Changing a minibinder against ribosomal protein L7ae

The target is the 50S ribosomal protein L7ae from Bacillota.

Target sequence: MNLDLLKRSNKSVGTKQAIKAVQKGLAVQVLIAEDAESHIVTPLYELCAEKNVEVIKVDSMAALGKACGIDVGTASVAILK

Starting binder, the first template: MTPAEAATLIRHPEVVRRLFEKNGFTRAYRLLAEYKRRGLSSEAGGAELLRRFTPAEIAMLREAYRFFIDNQ

The predicted pose of the binder on its target:
């Protein structure tokens, strides 16, 4: 996954927002940070498996936030259609 | 800001690093990272950290916490 492209992508930032996007069928793929706390991201992993949405793991919440152009890290991002 | 909320950010200092550094709060970030290195991520550790922060540093920590929780 080329994280530089993430800044230009239509996206939904945050695990709750990503869950909503996947539930609505709006997500092409989901990025999830490997250092996120499991209880936060496990429901998103399960939903993506159920809906057959590709999950891409990112090294850290800090890296994912930076790739999205925000100053605070984030656990998950959904890339939108 | 509660000691428990501060303890949450002690567990993840890198999440707020860019925000703190861009706003001139490098000392506050370094202290947060120090507390993580020392394993001081309990509610008591959070309370101690808050006592060492200036009011401006506490306001920044509160903003960072709200942003992190909203976007986690």
């Amino acid at each position: 996954m080329n994280l530089d492209l993430l800044k230009r992508s239509n996206k939904s930032v945050g695990t709750k927002q990503a869950i909503k996007a996947v539930q609505k069928g709006l997500a092409v793929q989901v990025l999830i940070a490997e250092d996120a706390e499991s209880h936060i991201v496990t429901p998103l992993y399960e939903l993506c498996a159920e809906k057959n949405v590709e999950v891409i793991k990112v090294d850290s919440m800090a890296a994912l936030g930076k790739a999205c152009g925000i100053d605070v890290g984030t656990a998950s991002v959904a890339i939108l259609k | 800001m509660t000691p428990a909320e501060a303890a949450t950010l002690i567990r993840h200092p890198e999440v707020v690093r860019r925000l703190f550094e861009k706003n001139g709060f490098t000392r506050a970030y370094r202290l947060l990272a120090e507390y993580k290195r020392r394993g001081l991520s309990s509610e008591a550790g959070g309370a101690e950290l808050l006592r060492r922060f200036t009011p401006a540093e506490i306001a920044m920590l509160r903003e960072a916490y709200r942003f992190f929780i909203d976007n986690q």

All structures and outcomes here are computed predictions, and none has been checked by experiment.

1. Q: The binder's last residue, Gln72, touches target Ile40 and hydrogen-bonds through its backbone to target Thr15. What does Gln72Arg do?

A: Predicted binding is stronger, and this mutant becomes the template. Arginine makes the same contacts as glutamine, so they do not explain the gain.

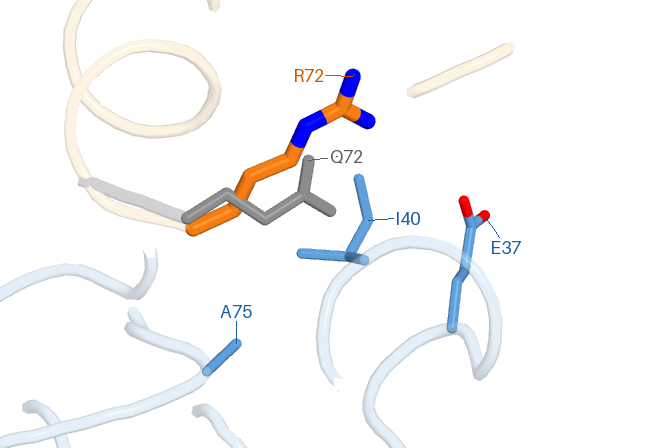
Gln72Arg, with the old side chain gray, the new one orange, and target Glu37, Ile40 and Ala75 blue. Each close-up shows one of several predicted models, with close polar atoms joined by dashes; the description keeps to bonds found in a majority of the models.

2. Q: Phe68, in binder helix 5, rests against target Met61 and Val72. How does Phe68Gly fare?

A: Computed binding drops sharply, and the template stays. The mutant cannot be placed reliably on the target, probably because glycine leaves this hydrophobic patch uncovered and may also loosen the helix.

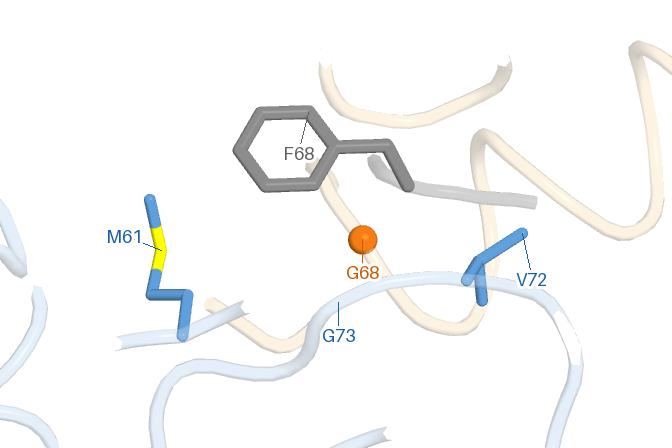
Phe68Gly beside target Met61, Val72 and Gly73.

3. Q: Binder His12 hydrogen-bonds to target Glu37, Arg18 forms a salt bridge with target Asp71, and Arg72 meets target Thr15 and Ile40. What follows from His12Ser, Arg18Glu and Arg72Tyr together?

A: The mutant comes out far behind in the prediction and is dropped. Its position on the target is uncertain. Glu18 might repel target Asp71, but no single change can be blamed.

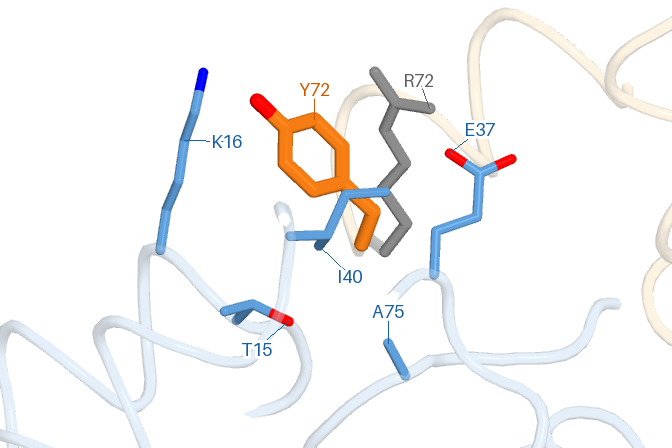
Arg72Tyr with target Thr15, Lys16, Glu37 and Ile40.

4. Q: In binder helix 2, Leu19 lies against target Asp71 and Val72, and Lys22 pairs with that aspartate. What if Leu19Phe and Lys22Met join Arg72Leu at the tail?

A: Predicted binding is much weaker, so the template stands. No dependable arrangement emerges. Methionine cannot form a salt bridge and phenylalanine may crowd its neighbours, though these effects are not separated.

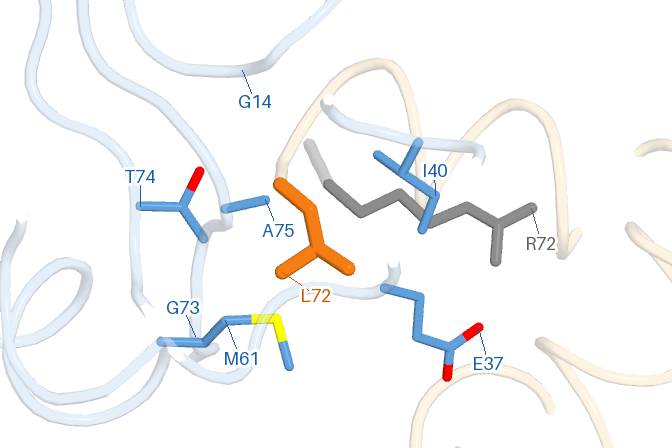
Arg72Leu amid target residues including Glu37, Ile40 and Thr74.

5. Q: Lys22Arg, Phe68Tyr and Arg72Met alter binder residues that touch target Asp71, Met61 and Ile40, respectively. What is their joint effect?

A: They are predicted to destabilize the complex greatly and are discarded. The new contacts are too uncertain to read. Tyrosine's hydroxyl may suit the hydrophobic patch poorly, but that change is not tested alone.

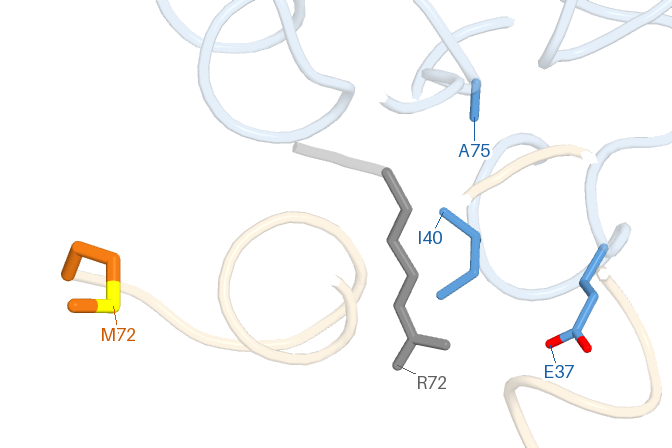
Arg72Met, overlaid on the template's pose, near target Glu37, Ile40 and Ala75.

6. Q: Arg11, in binder helix 1, forms a salt bridge with target Glu37, while binder Leu19 touches target Val72 and shares a backbone hydrogen bond with target Asp71. What comes of Arg11Ile and Leu19Gly, plus Arg72Tyr at the tail?

A: Computed binding goes far down, and none of the changes is kept. The binder has no clear placement. Losing a charge pair and leucine's packing together could be responsible, as could the tyrosine.

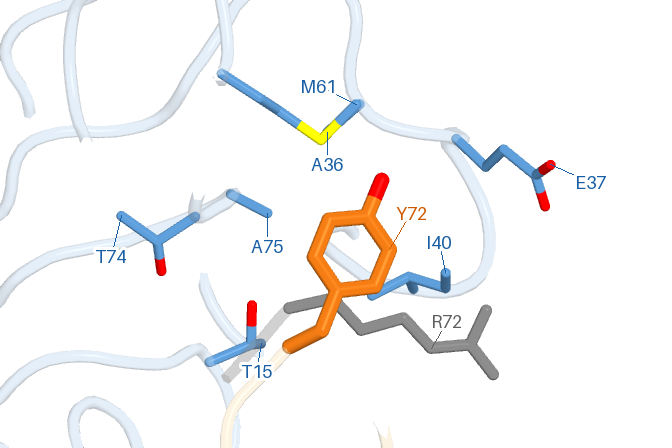
Arg72Tyr among target residues including Thr15, Glu37, Ile40 and Met61.

7. Q: Binder Lys22 offers its positive charge to target Asp71. What does Lys22His do alone?

A: It falls far behind the template in the prediction and is set aside. No trustworthy contacts can be assigned. Histidine is shorter and mostly uncharged, which suggests that this position needs a long, positive side chain.

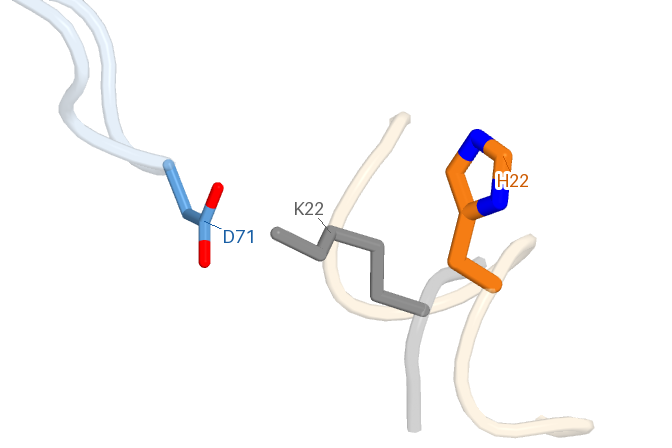
Lys22His, overlaid on the template's pose, beside target Asp71.

8. Q: Val15, in binder helix 2, touches target Met61 and Gly73, and shares a backbone hydrogen bond with that glycine. How does Val15Ser compare?

A: Computed binding goes up, making this the new template. Serine keeps the hydrogen bond but gives up the packing. Binder Asn71 gains contact with target Ile70 and Val72, and binder His12 shifts its packing from target Met61 to Glu37. Binder Arg18 and Phe67 lose touch with target Lys66 and Ile70, respectively. The smaller residue may let the binder settle differently against the target loop.

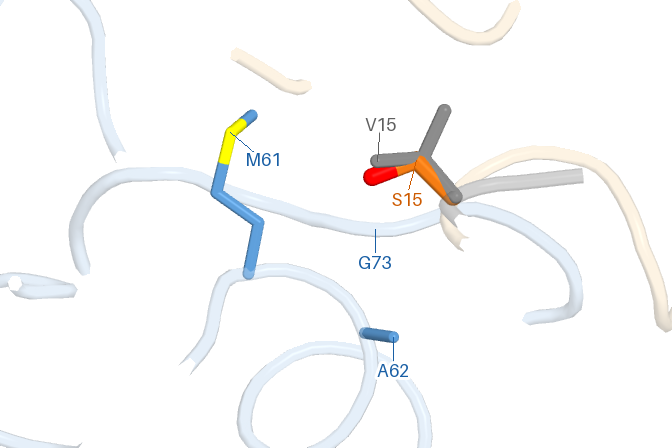
Val15Ser next to target Met61, Ala62 and Gly73.

9. Q: Arg18, in binder helix 2, pairs with target Asp71 and hydrogen-bonds to the backbone of target Ile70. What happens with Arg18Lys?

A: Predicted binding is weaker, so arginine stays. Lysine keeps the salt bridge but misses Ile70, and binder Leu19 loses its backbone bond to target Asp71. These losses together, with nothing gained, may account for the result.

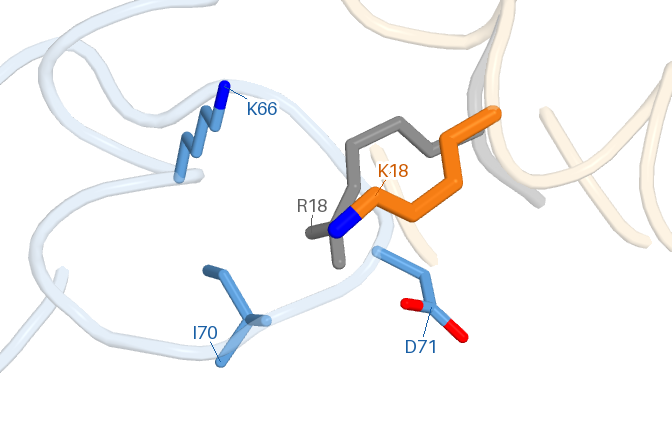
Arg18Lys facing target Lys66, Ile70 and Asp71.

10. Q: Binder Arg18 and Lys22 both pair with target Asp71, while binder Asn71 contacts target Ile70, Val72 and Thr74. Where do Arg18Lys, Lys22Asn and Asn71Ser lead?

A: The prediction puts this mutant far behind, and the template is unchanged. How it docks is unresolved. Losing the charge at position 22 is a plausible cause, given Lys22His, although the other changes may contribute.

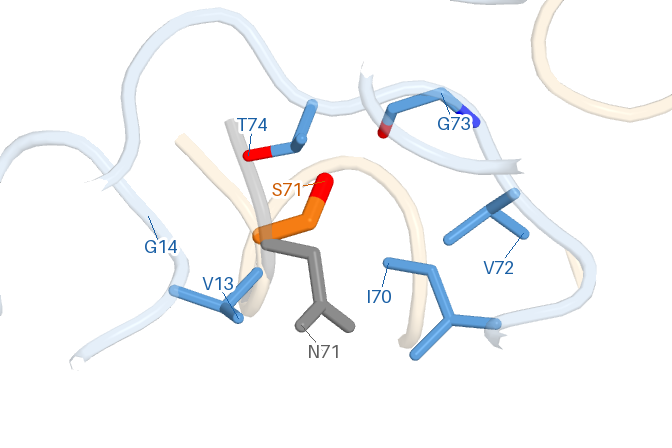
Asn71Ser, overlaid on the template's pose, near target Val13, Ile70, Val72 and Thr74.

11. Q: Phe67, in binder helix 5, leans on target Val72. What is the effect of Phe67Ala?

A: The change is predicted to stabilize the complex and enters the template. Alanine still touches Val72, so the ring appears unnecessary, though the contacts do not show why removing it helps.

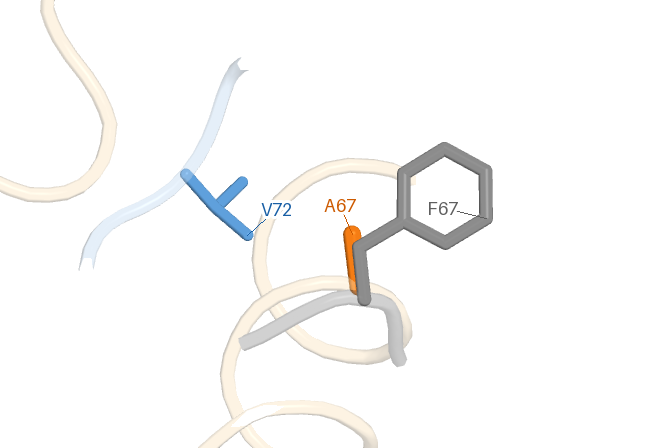
Phe67Ala alongside target Val72.

12. Q: Binder Phe68 now sits against target Met61. How does Phe68His turn out?

A: Predicted binding is far weaker, and phenylalanine is retained. Histidine still reaches Met61, but binder Asn71 loses contact with target Ile70. A smaller, polar ring is probably a poor partner for methionine's nonpolar side chain.

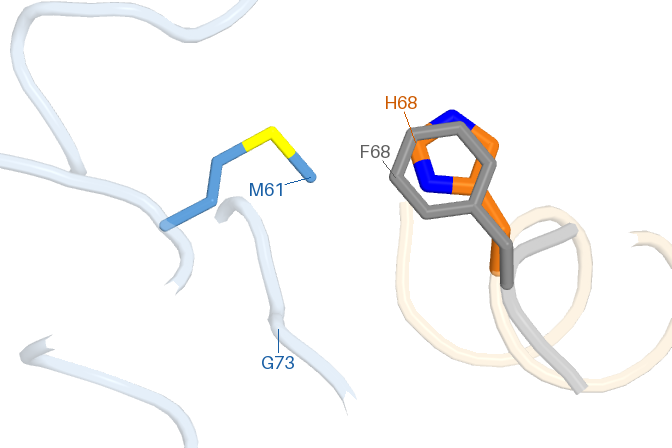
Phe68His with target Met61 and Gly73.

13. Q: Binder Arg72 touches target Ile40 and hydrogen-bonds to target Thr15. What does reversing its charge with Arg72Glu do?

A: Computed binding is about the same, and the template keeps arginine. Glutamate preserves these contacts, although binder Arg18 loses its bond to target Ile70 and its packing against target Asp71. The bonds to Thr15 use the binder's backbone, which may be why charge matters little.

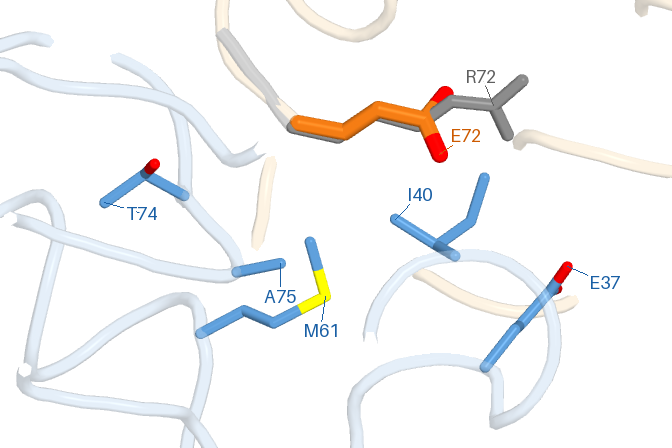
Arg72Glu near target Glu37, Ile40, Met61 and Thr74.

14. Q: Binder Arg11 makes a salt bridge to target Glu37. What about Arg11Lys?

A: The two come out roughly level in the prediction, so Arg11 remains. Lysine only grazes Glu37, suggesting that this salt bridge contributes little.

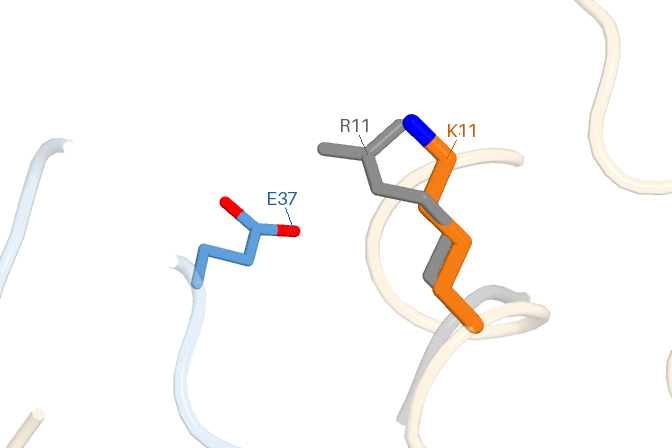
Arg11Lys opposite target Glu37.

15. Q: Binder Lys22 lies against target Asp71 in a charge pair. How does Lys22Arg fare by itself?

A: Predicted binding hardly moves, and the template stays. Arginine keeps both the packing and the salt bridge, consistent with either long, positive side chain serving here.

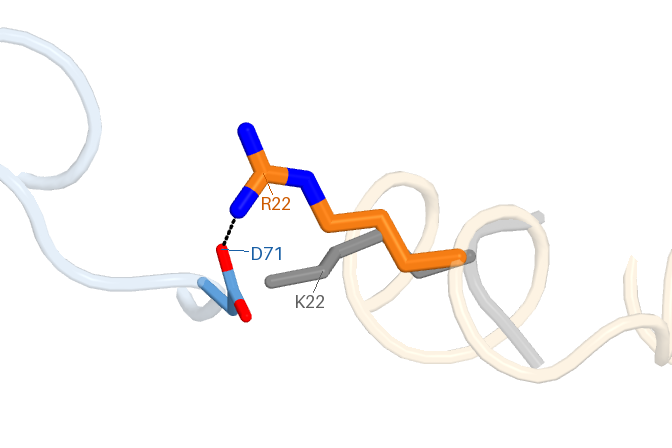
Lys22Arg beside target Asp71.

16. Q: In the present template, binder Arg18 touches target Lys66 and Asp71 and hydrogen-bonds to target Ile70, without a salt bridge. What does Arg18Lys do in this setting?

A: Computed binding is essentially unchanged, and arginine is kept. Lysine loses the Lys66 and Ile70 contacts but gains a salt bridge to Asp71, while binder Phe68 picks up target Val72. These gains, and the survival of binder Leu19's backbone bond, may explain the difference from mutant 9.

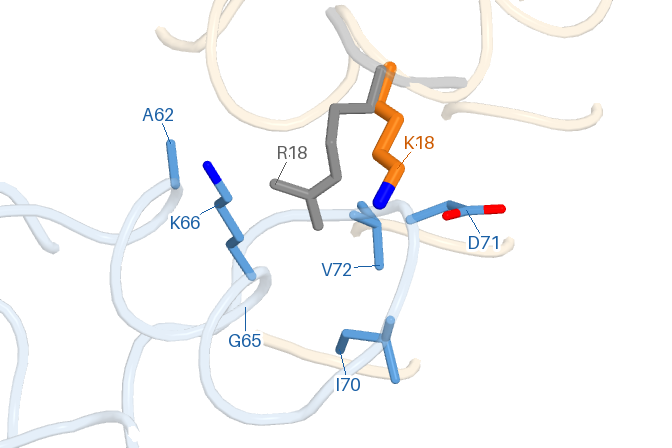
Arg18Lys with target residues including Lys66, Ile70, Asp71 and Val72.

17. Q: Binder Ser41, in a loop, has no lasting target contact. In helix 5, Ala67 touches target Val72, and Asn71 meets target Ile70, Val72 and Thr74. What results from Ser41Ala, Ala67Gln and Asn71Met?

A: The mutant comes out ahead in the prediction and becomes the template. Ala41 still has no lasting contact, and Gln67 still touches Val72. Met71 keeps asparagine's contacts, adds packing against target Val13 and Thr74, and forms a backbone hydrogen bond with target Ala75. Binder His12 and Phe68 gain contact with target Met61 and Gly73, respectively. Methionine's longer, nonpolar chain plausibly suits this surface, but the credit cannot be divided among the changes.

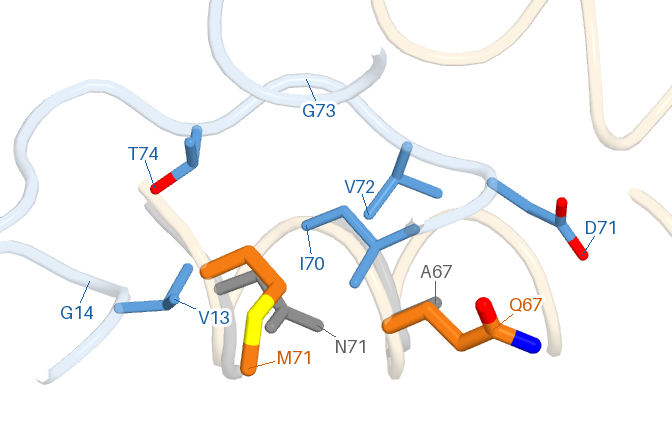
Asn71Met and Ala67Gln with target Val13, Ile70, Val72 and Thr74.

Mutant 17 is the best design overall, with much stronger predicted binding than the start and a confidently modelled interface. Relative to the start, it carries Val15Ser, Ser41Ala, Phe67Gln, Asn71Met and Gln72Arg.

Final sequence: MTPAEAATLIRHPESVRRLFEKNGFTRAYRLLAEYKRRGLASEAGGAELLRRFTPAEIAMLREAYRQFIDMR

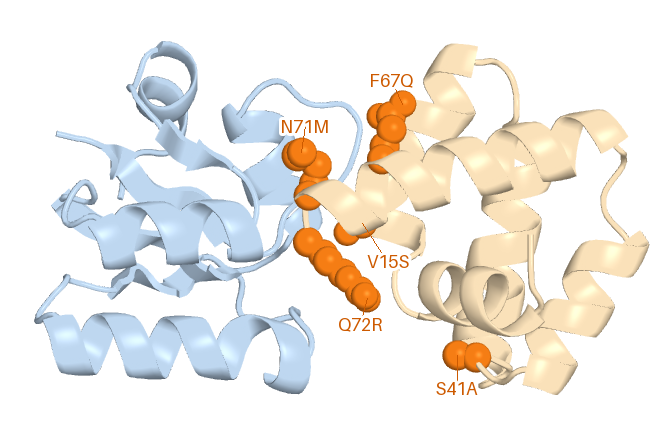
The final complex, with the target pale blue, the binder pale orange, and side chains that differ from the start as orange spheres.

The predictions favor a binder that holds the target loop from Ile70 to Ala75 and covers target Met61. The clearest preferences are lysine or arginine at binder position 22, facing target Asp71, and phenylalanine at 68, against Met61. Backbone hydrogen bonds from binder positions 15, 19 and 71 secure the loop, and those from 72 reach target Thr15.

On the binder, they also favor small serine over valine at 15 and alanine over phenylalanine at 67. Gln67 and Met71 are supported only in combination with Ala41. Arginine is the safer choice at 18, while 11 accepts arginine or lysine and 72 accepts arginine or glutamate. His12 and Leu19 are sensible to keep, though neither is changed alone. The changes to avoid are those that strip the positive charge from 22 or put a tiny or polar residue at 68.